Interviewer: The target is a DUF4262 domain-containing protein from Pseudomonadota.

Target sequence: MPNREAKDPAESKALADVEAYGCHILYVLEEDDNPPFSYSVGIEHNFKAPELIVIGLKPEISQSIINEYCRRVRSGEIFEPGQRASGFVNGFDCQFGTVHVGHYREHFGWDIWFYDGLDFRVMQLIFPTTEGVWPWEVDASDWFRARQPLLDTEPSPKDMD

Starting binder sequence: DEVESWASEDVVRRLIGGRRRTIASLPAGPENPREDYVRLLEALIADFAELLRSGEASEEQIENYLEAIESVAEAIRRQ

This is the structural model for those sequences.
Amino acid sequence: MPNREAKDPAESKALADVEAYGCHILYVLEEDDNPPFSYSVGIEHNFKAPELIVIGLKPEISQSIINEYCRRVRSGEIFEPGQRASGFVNGFDCQFGTVHVGHYREHFGWDIWFYDGLDFRVMQLIFPTTEGVWPWEVDASDWFRARQPLLDTEPSPKDMD
Amino acid sequence: DEVESWASEDVVRRLIGGRRRTIASLPAGPENPREDYVRLLEALIADFAELLRSGEASEEQIENYLEAIESVAEAIRRQ
Repeated sequence: MPNREAKDPAESKALADVEAYGCHILYVLEEDDNPPFSYSVGIEHNFKAPELIVIGLKPEISQSIINEYCRRVRSGEIFEPGQRASGFVNGFDCQFGTVHVGHYREHFGWDIWFYDGLDFRVMQLIFPTTEGVWPWEVDASDWFRARQPLLDTEPSPKDMD
Repeated sequence: DEVESWASEDVVRRLIGGRRRTIASLPAGPENPREDYVRLLEALIADFAELLRSGEASEEQIENYLEAIESVAEAIRRQ
């Protein structure tokens, strides 16, 4: 049983959304040096596809992206890490990346609650600047890199600096 | 932190990585064609307007926003 019993109205809404709409969408507000991010709950349970995280975007844009992803995986579309994709933010190509499990406790508390553990997959949808610069490129500014941290490697271990 | 009007009715504060963060839900929906596209269009226009007011928009940035806006408007029209 991947979900848990609801203990408050927010958990009740999450379970209801997963059942009725295929997923529940969380937005974590920007705070201090931490960028805002949005992520899905329930997609792996319902459709056997990874959950999705988007970092650094306005909530309306993030909502549109995650709902579109949910619609496509519900229809049977398969996305893989490294894949370029269009139609999530029209006019901008995006790219899927892996999410290392070391990021799960910091980012995906509602998935951890829903799945009762860490046994779920997540992909990050990565977007470029409006000039087409990706966060892994040499031209990416420090601000842009910090606004959209890539989650495909372990969190900042000191021995790797 | 205050919840913006864009959030659902449920706002909770939870620990994430030892920090207390403000978390809100966003509307999920199996069929949200017109209203979701309208909300996306509004956000794109607001971002584009801010970029234009900065006086620092490149030609590529302008073209990317125009393409995004046109595509969303076409999606609305198809609804």

Designer: Every structure and every effect on binding here is a computed prediction, not a measurement.

Interviewer: The first mutant changes the binder's A to S at position 7 and E to R at position 60. The starting design has no reliable placement, so neither old residue has known contacts. How should the mutant rank?

Designer: Above the start in predicted binding, so it becomes the parent sequence. S7, in the first helix, makes no lasting contact, while R60, in the third, rests against the target's E131. Reversing the charge near that acid plausibly helps, though neither substitution is tested alone.

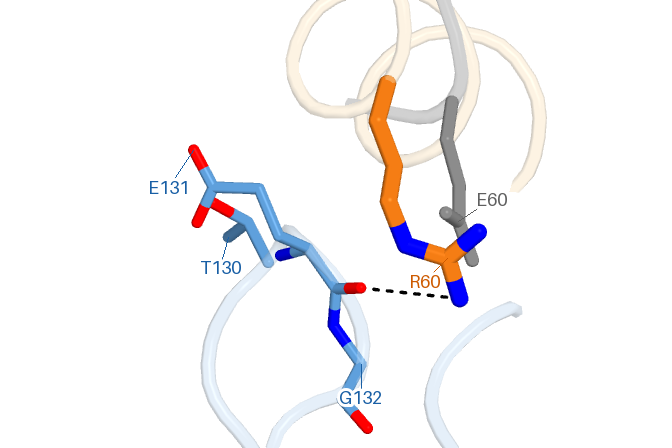
E to R at position 60 near target T130, E131 and G132, with the old side chain gray, the new one orange and target residues blue. These views use one predicted model apiece and draw its polar contacts as dashes; the text goes by what most predictions agree on, which may be fewer bonds.

Interviewer: Next come I to L at position 23, D to N at 47 and N to D at 64. I23, in the second strand, lies against target L26 and V28. D47 forms a salt bridge with target K58, and N64 touches target F92 and hydrogen bonds to T130's backbone. Do these substitutions compromise binding?

Designer: Yes, the prediction worsens, and the binder has no dependable position. N47 lacks the charge for a salt bridge, and D64 cannot donate a side-chain hydrogen bond, so either may contribute.

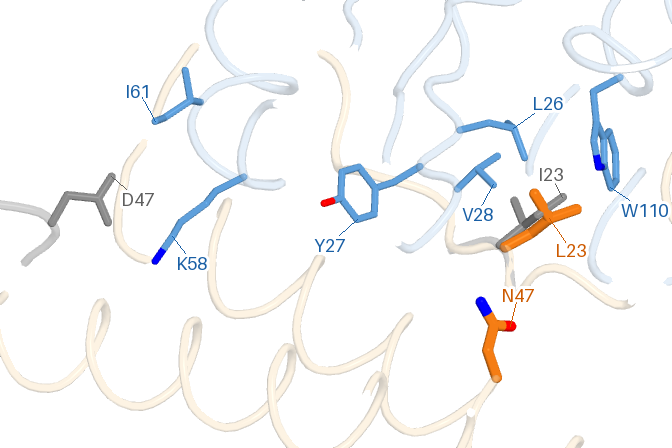
I to L at position 23 and D to N at 47, near target L26, V28, K58 and I61.

Interviewer: Take T to E at position 22, A to Q at 28 and E to T at 67. T22 pairs its backbone with target L29 and hydrogen bonds to E31. A28, in a loop, nestles against target Y21, C23 and I25, and E67 meets target G91. Could this cost some grip?

Designer: Yes, the predicted grip loosens and the placement becomes uncertain. E22 might repel target E31, and glutamine may be too large where alanine fits.

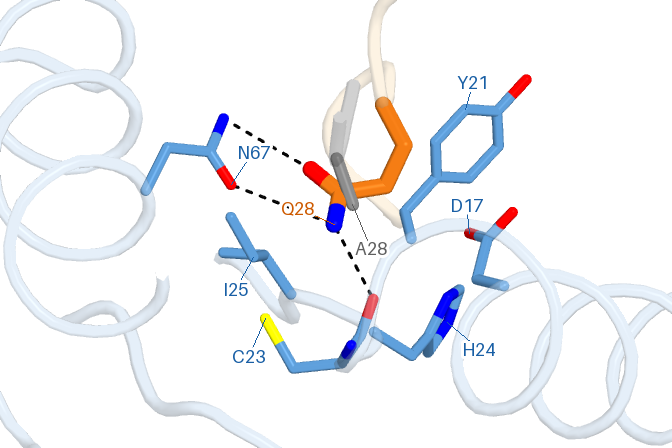
A to Q at position 28, near target Y21, C23 and I25.

Interviewer: What about R to K at position 21 and D to Q at 47? R21 lies along target V28 and N34, bridges to E31 and hydrogen bonds to the backbone of L29 and P35. D47 pairs with target K58. Should I expect binding to stay intact?

Designer: Expect a change for the worse, with no trustworthy arrangement. Lysine keeps the charge but probably cannot reproduce arginine's spread of hydrogen bonds. Position 47 also loses its charge.

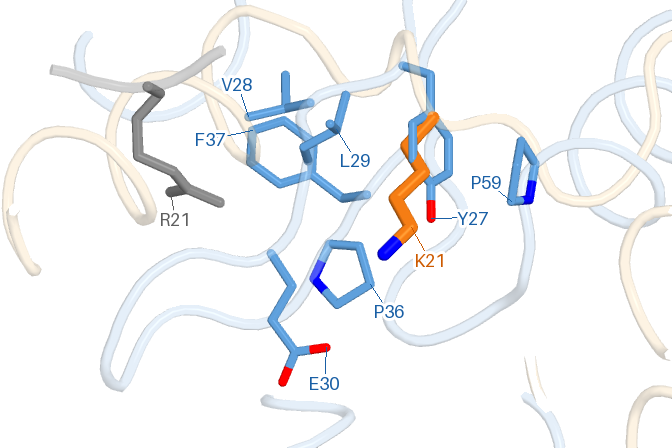
R to K at position 21, laid onto the parent's pose near target V28, L29 and E30.

Interviewer: What's the likely effect of R to E at position 60 and A to E at 68? In the third helix, R60 touches target E131 and A68 touches target F92.

Designer: Likely a loss in binding, and the docking is unresolved. The mutant restores the original acid at 60 and puts another where alanine met an aromatic ring. Both seem chemically unfavorable.

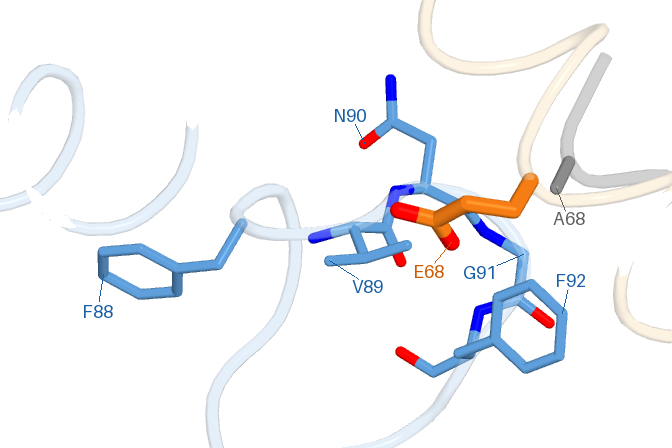
A to E at position 68, laid onto the parent's pose near target G91 and F92.

Interviewer: Now E to D at position 2 and S to E at 5, both in the first helix and neither in regular contact with the target. Where does this mutant rank?

Designer: Below the parent sequence in predicted binding, with no settled placement. The contacts don't explain it, which calls for caution about the explanations for other losses too.

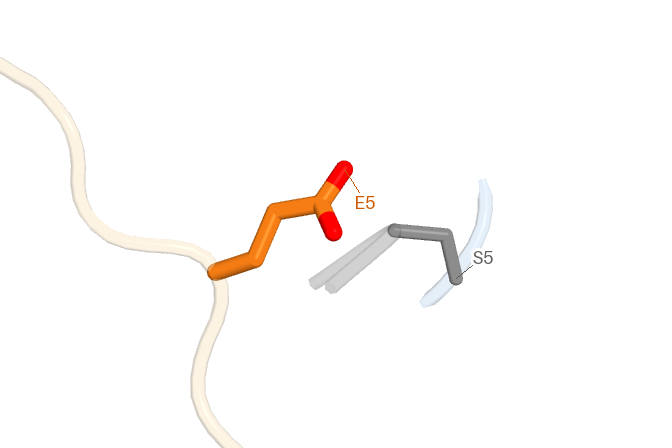
S to E at position 5, laid onto the parent's pose, with no target residue close enough to draw.

Interviewer: Consider E to Y at position 2, A to E at 28 and A to R at 43. E2 has no stable contact, A28 sits against target Y21, C23 and I25, and A43 grazes target I61. Is binding compromised?

Designer: Yes, severely in the prediction, and no clear binding mode emerges. A larger, charged residue in A28's mostly nonpolar niche is a plausible cause, though not an isolated one.

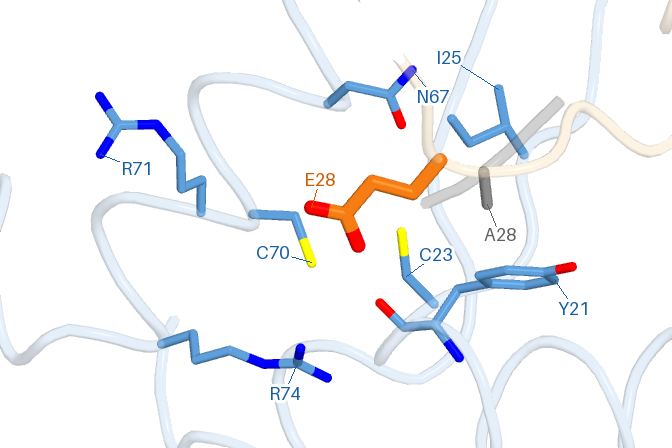
A to E at position 28, near target Y21, C23, I25 and N67.

Interviewer: Then I to D at position 23, S to Y at 58 and Y to H at 65. I23 covers target L26 and V28, S58 hydrogen bonds to target E131, and Y65 brushes target F92 and T130. Could the grip suffer?

Designer: Yes, it is predicted to slacken, leaving the binder's position in doubt. Aspartate is a poor partner for leucine and valine, and tyrosine may not replace serine's short hydrogen bond.

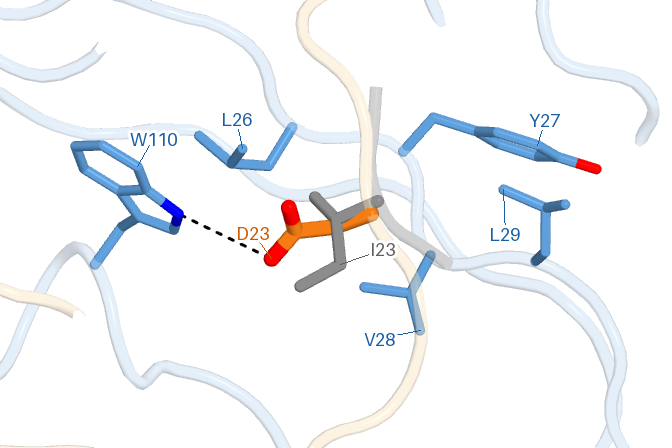
I to D at position 23, near target L26, V28 and W110.

Interviewer: Suppose we change L to E at position 15, A to M at 28 and N to D at 64. L15 skims target R105 and E106, A28 occupies its niche by target I25, and N64 bonds to the backbone of target T130. Does binding stay intact?

Designer: It is expected to worsen, again without a reliable placement. Glutamine, glutamate and now nonpolar methionine at 28 all appear in weaker predictions, suggesting that size matters, although each comes with other substitutions.

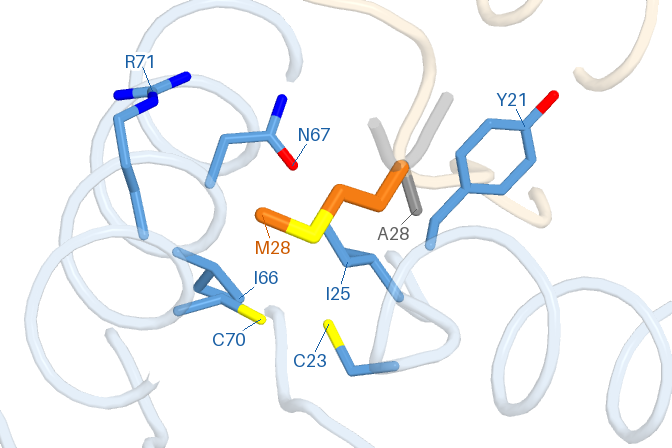
A to M at position 28, near target Y21, C23, I25 and I66.

Interviewer: What would R to Q at position 19 and L to E at 44 do? R19 only just reaches target N34, and L44, in the second helix, has no persistent target contact.

Designer: Likely weaken binding, and the arrangement is uncertain. The interface offers little explanation. Glutamate at 44 might disturb the binder's own fold.

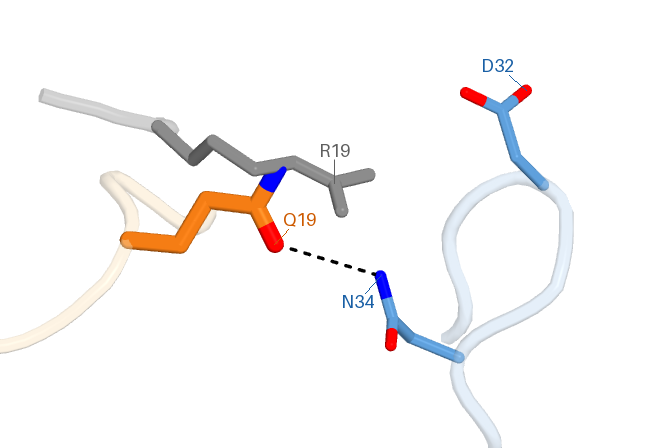
R to Q at position 19, near target D32 and N34.

Interviewer: Another mutant combines R to Q at position 19, R to L at 21 and A to F at 68. R19 lightly touches target N34, R21 bonds to target L29, E31 and P35, and A68 meets target F92. How does it rank?

Designer: Below the parent sequence, with no convincing predicted complex. Leucine can make none of R21's side-chain polar bonds, which is my main suspicion.

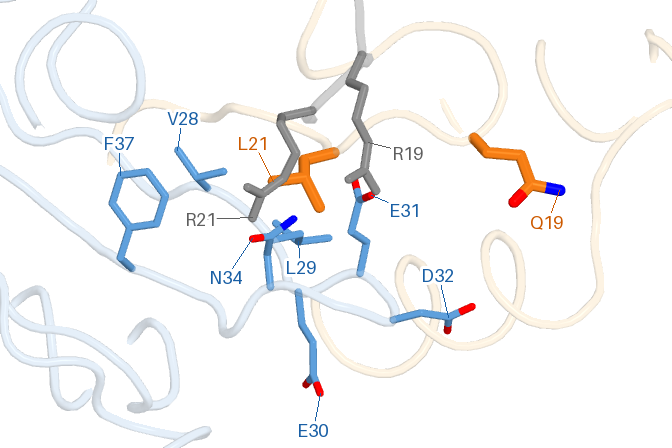
R to L at position 21 and R to Q at 19, near target V28, E31, D32 and N34.

Interviewer: Do T to I at position 22 and E to S at 67 compromise binding? T22 pairs with target L29 and hydrogen bonds to E31, while E67 rests on target G91.

Designer: Yes, predicted binding falls and the placement is unclear. Isoleucine suits a strand but lacks threonine's hydroxyl, which may matter beside target E31. Shortening residue 67 could also contribute.

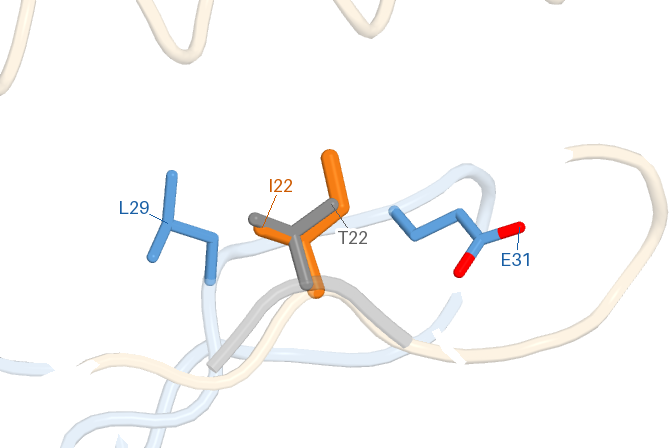
T to I at position 22, near target L29 and E31.

Interviewer: Next are D to F at position 10 and Y to R at 65. D10, in the first strand, has no consistent contact, and Y65 glances off target F92 and T130. Could they cost some grip?

Designer: No, the predicted grip tightens greatly, and this becomes the parent sequence. The binder shifts. F10 lies against target K13, and R65 rests on target L29 and forms a salt bridge with E31. Binder E9 and S25 also reach target K13, while R21 gives up its bridge to E31 and P27 its packing against target Q63. Added nonpolar surface and a well-placed positive charge probably help, but their shares can't be separated.

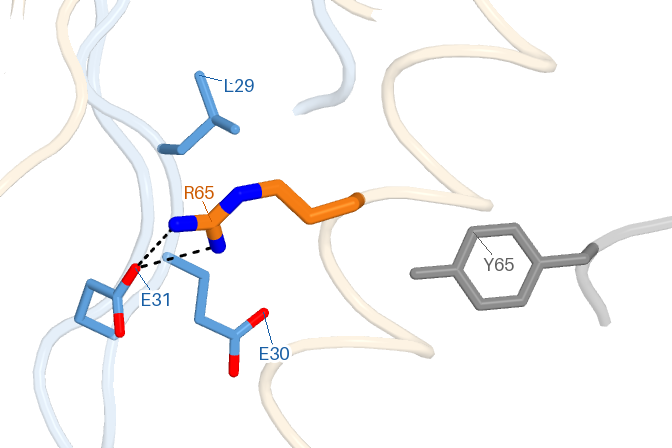
Y to R at position 65, with the old binder laid onto the new pose near target L29, E30 and E31.

Interviewer: Now R to Q at position 19, D to N at 36 and A to L at 75. R19 here hydrogen bonds to target N34, D36 bridges to target K13, and A75 touches target E60. Should I expect a change?

Designer: Yes, for the better in the prediction, and all three carry forward. Q19 hydrogen bonds to target D32 and N34, N36 only brushes target K13 and Y21, and L75 reaches target Q63 as well as E60. Binder N32 gains contact with target Y21, though S25 loses its contacts with K13 and H24. Leucine's wider coverage may offset the lost salt bridge. Q19 also appeared in weaker predictions, so its value may depend on the pose or the accompanying substitutions.

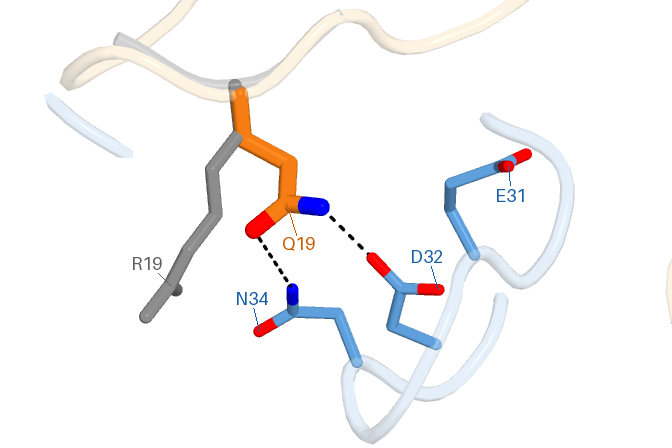
R to Q at position 19, near target E31, D32 and N34.

Interviewer: What's the likely effect of P to R at position 27, G to A at 29 and Y to S at 37? The loop backbone at P27 and G29 hydrogen bonds to target Q63 and N67 respectively, and Y37 also bonds to Q63.

Designer: Likely a large loss in binding, with no dependable docking. Proline and glycine may set the loop shape those bonds need, and serine is probably too short to replace tyrosine.

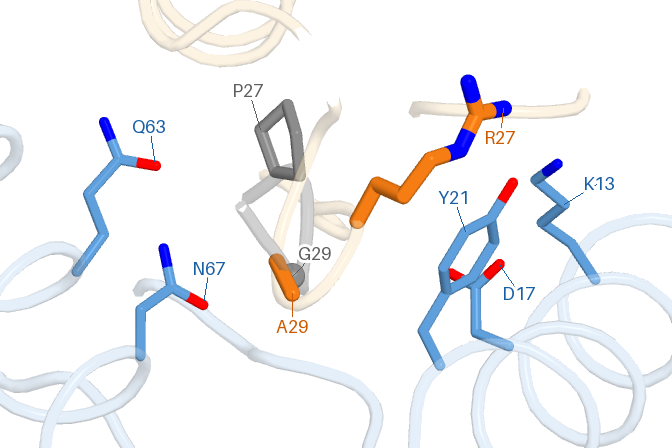
P to R at position 27 and G to A at 29, near target Y21, Q63 and N67.

Interviewer: How would R to M at position 65 and E to Q at 67 rank? R65 engages target L29 and E31, and E67 now lies against target K58.

Designer: Far below the parent sequence in predicted binding. The binder sits differently, and neither new residue keeps a regular contact. Both substitutions remove a charge that faced an opposite one, which probably unsettles the third helix's hold.

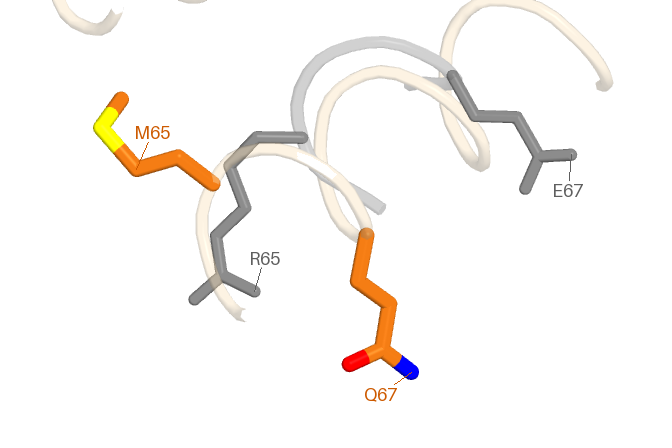
R to M at position 65 and E to Q at 67, with the old binder laid onto the new pose and no target residue close enough to draw.

Interviewer: Take R to Q at position 21, A to K at 24 and L to F at 75. R21 touches target V28, E31 and N34 and bonds to the backbone of L29 and P35. A24 pairs its backbone with target Y27, and L75 covers target E60 and Q63. Is binding compromised?

Designer: Yes, the predicted loss is large, and no placement is credible. Like lysine and leucine, glutamine may fail to reproduce R21's bonds. The bulkier residues at 24 and 75 could also crowd the interface.

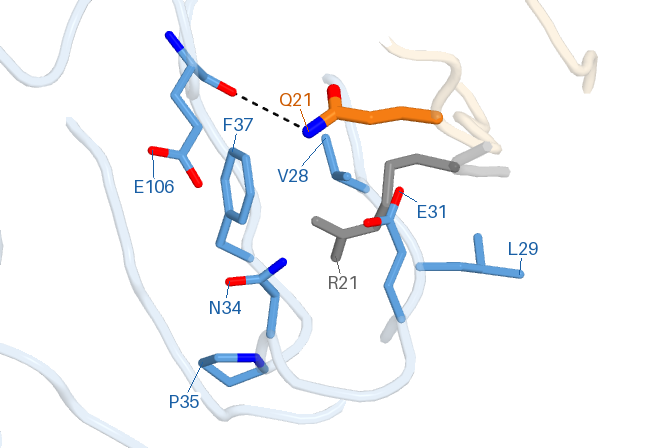
R to Q at position 21, near target V28, L29, E31, N34 and P35.

Interviewer: Which design is best overall?

Designer: The one carrying S7, F10, Q19, N36, R60, R65 and L75. It is predicted to bind far better than the start, with a confidently modelled interface.

Its sequence is: DEVESWSSEFVVRRLIGGQRRTIASLPAGPENPRENYVRLLEALIADFAELLRSGEASERQIENRLEAIESVAELIRRQ

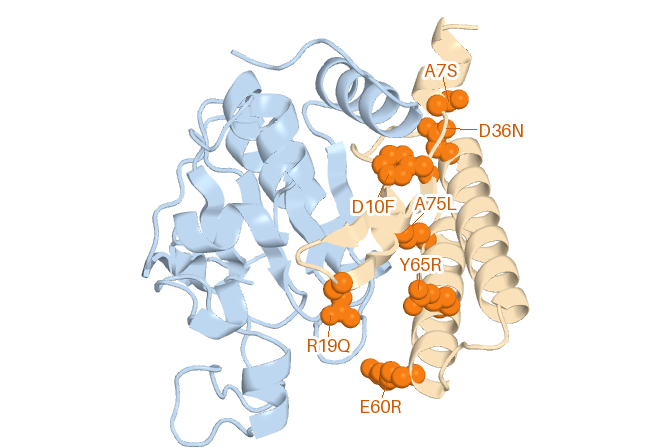
The whole final complex, with the target pale blue, the binder pale orange and side chains that differ from the start as orange spheres.

Interviewer: What does this target want from a binder?

Designer: The predictions favor a strand and loop whose backbone at 22, 24 and 26 pairs with target L29, Y27 and I25. Along that strand they favor arginine at 21, threonine at 22 and isoleucine at 23, which joins the aromatic F10 against target L26 and W110. The loop appears to need proline at 27, a small residue at 28 and glycine at 29, with Y37 nearby bonding to target Q63.

On the third helix, they favor complementary charges: R60, R65 and R78 for target E30, E31 and E60 respectively, and E67 beside target K58. Leucine at 75 adds packing.

They argue against enlarging residue 28, putting an acid at 23, replacing R21, reshaping the loop, or neutralizing 65 and 67 together. Since every mutant combines substitutions, each single-position preference remains an inference.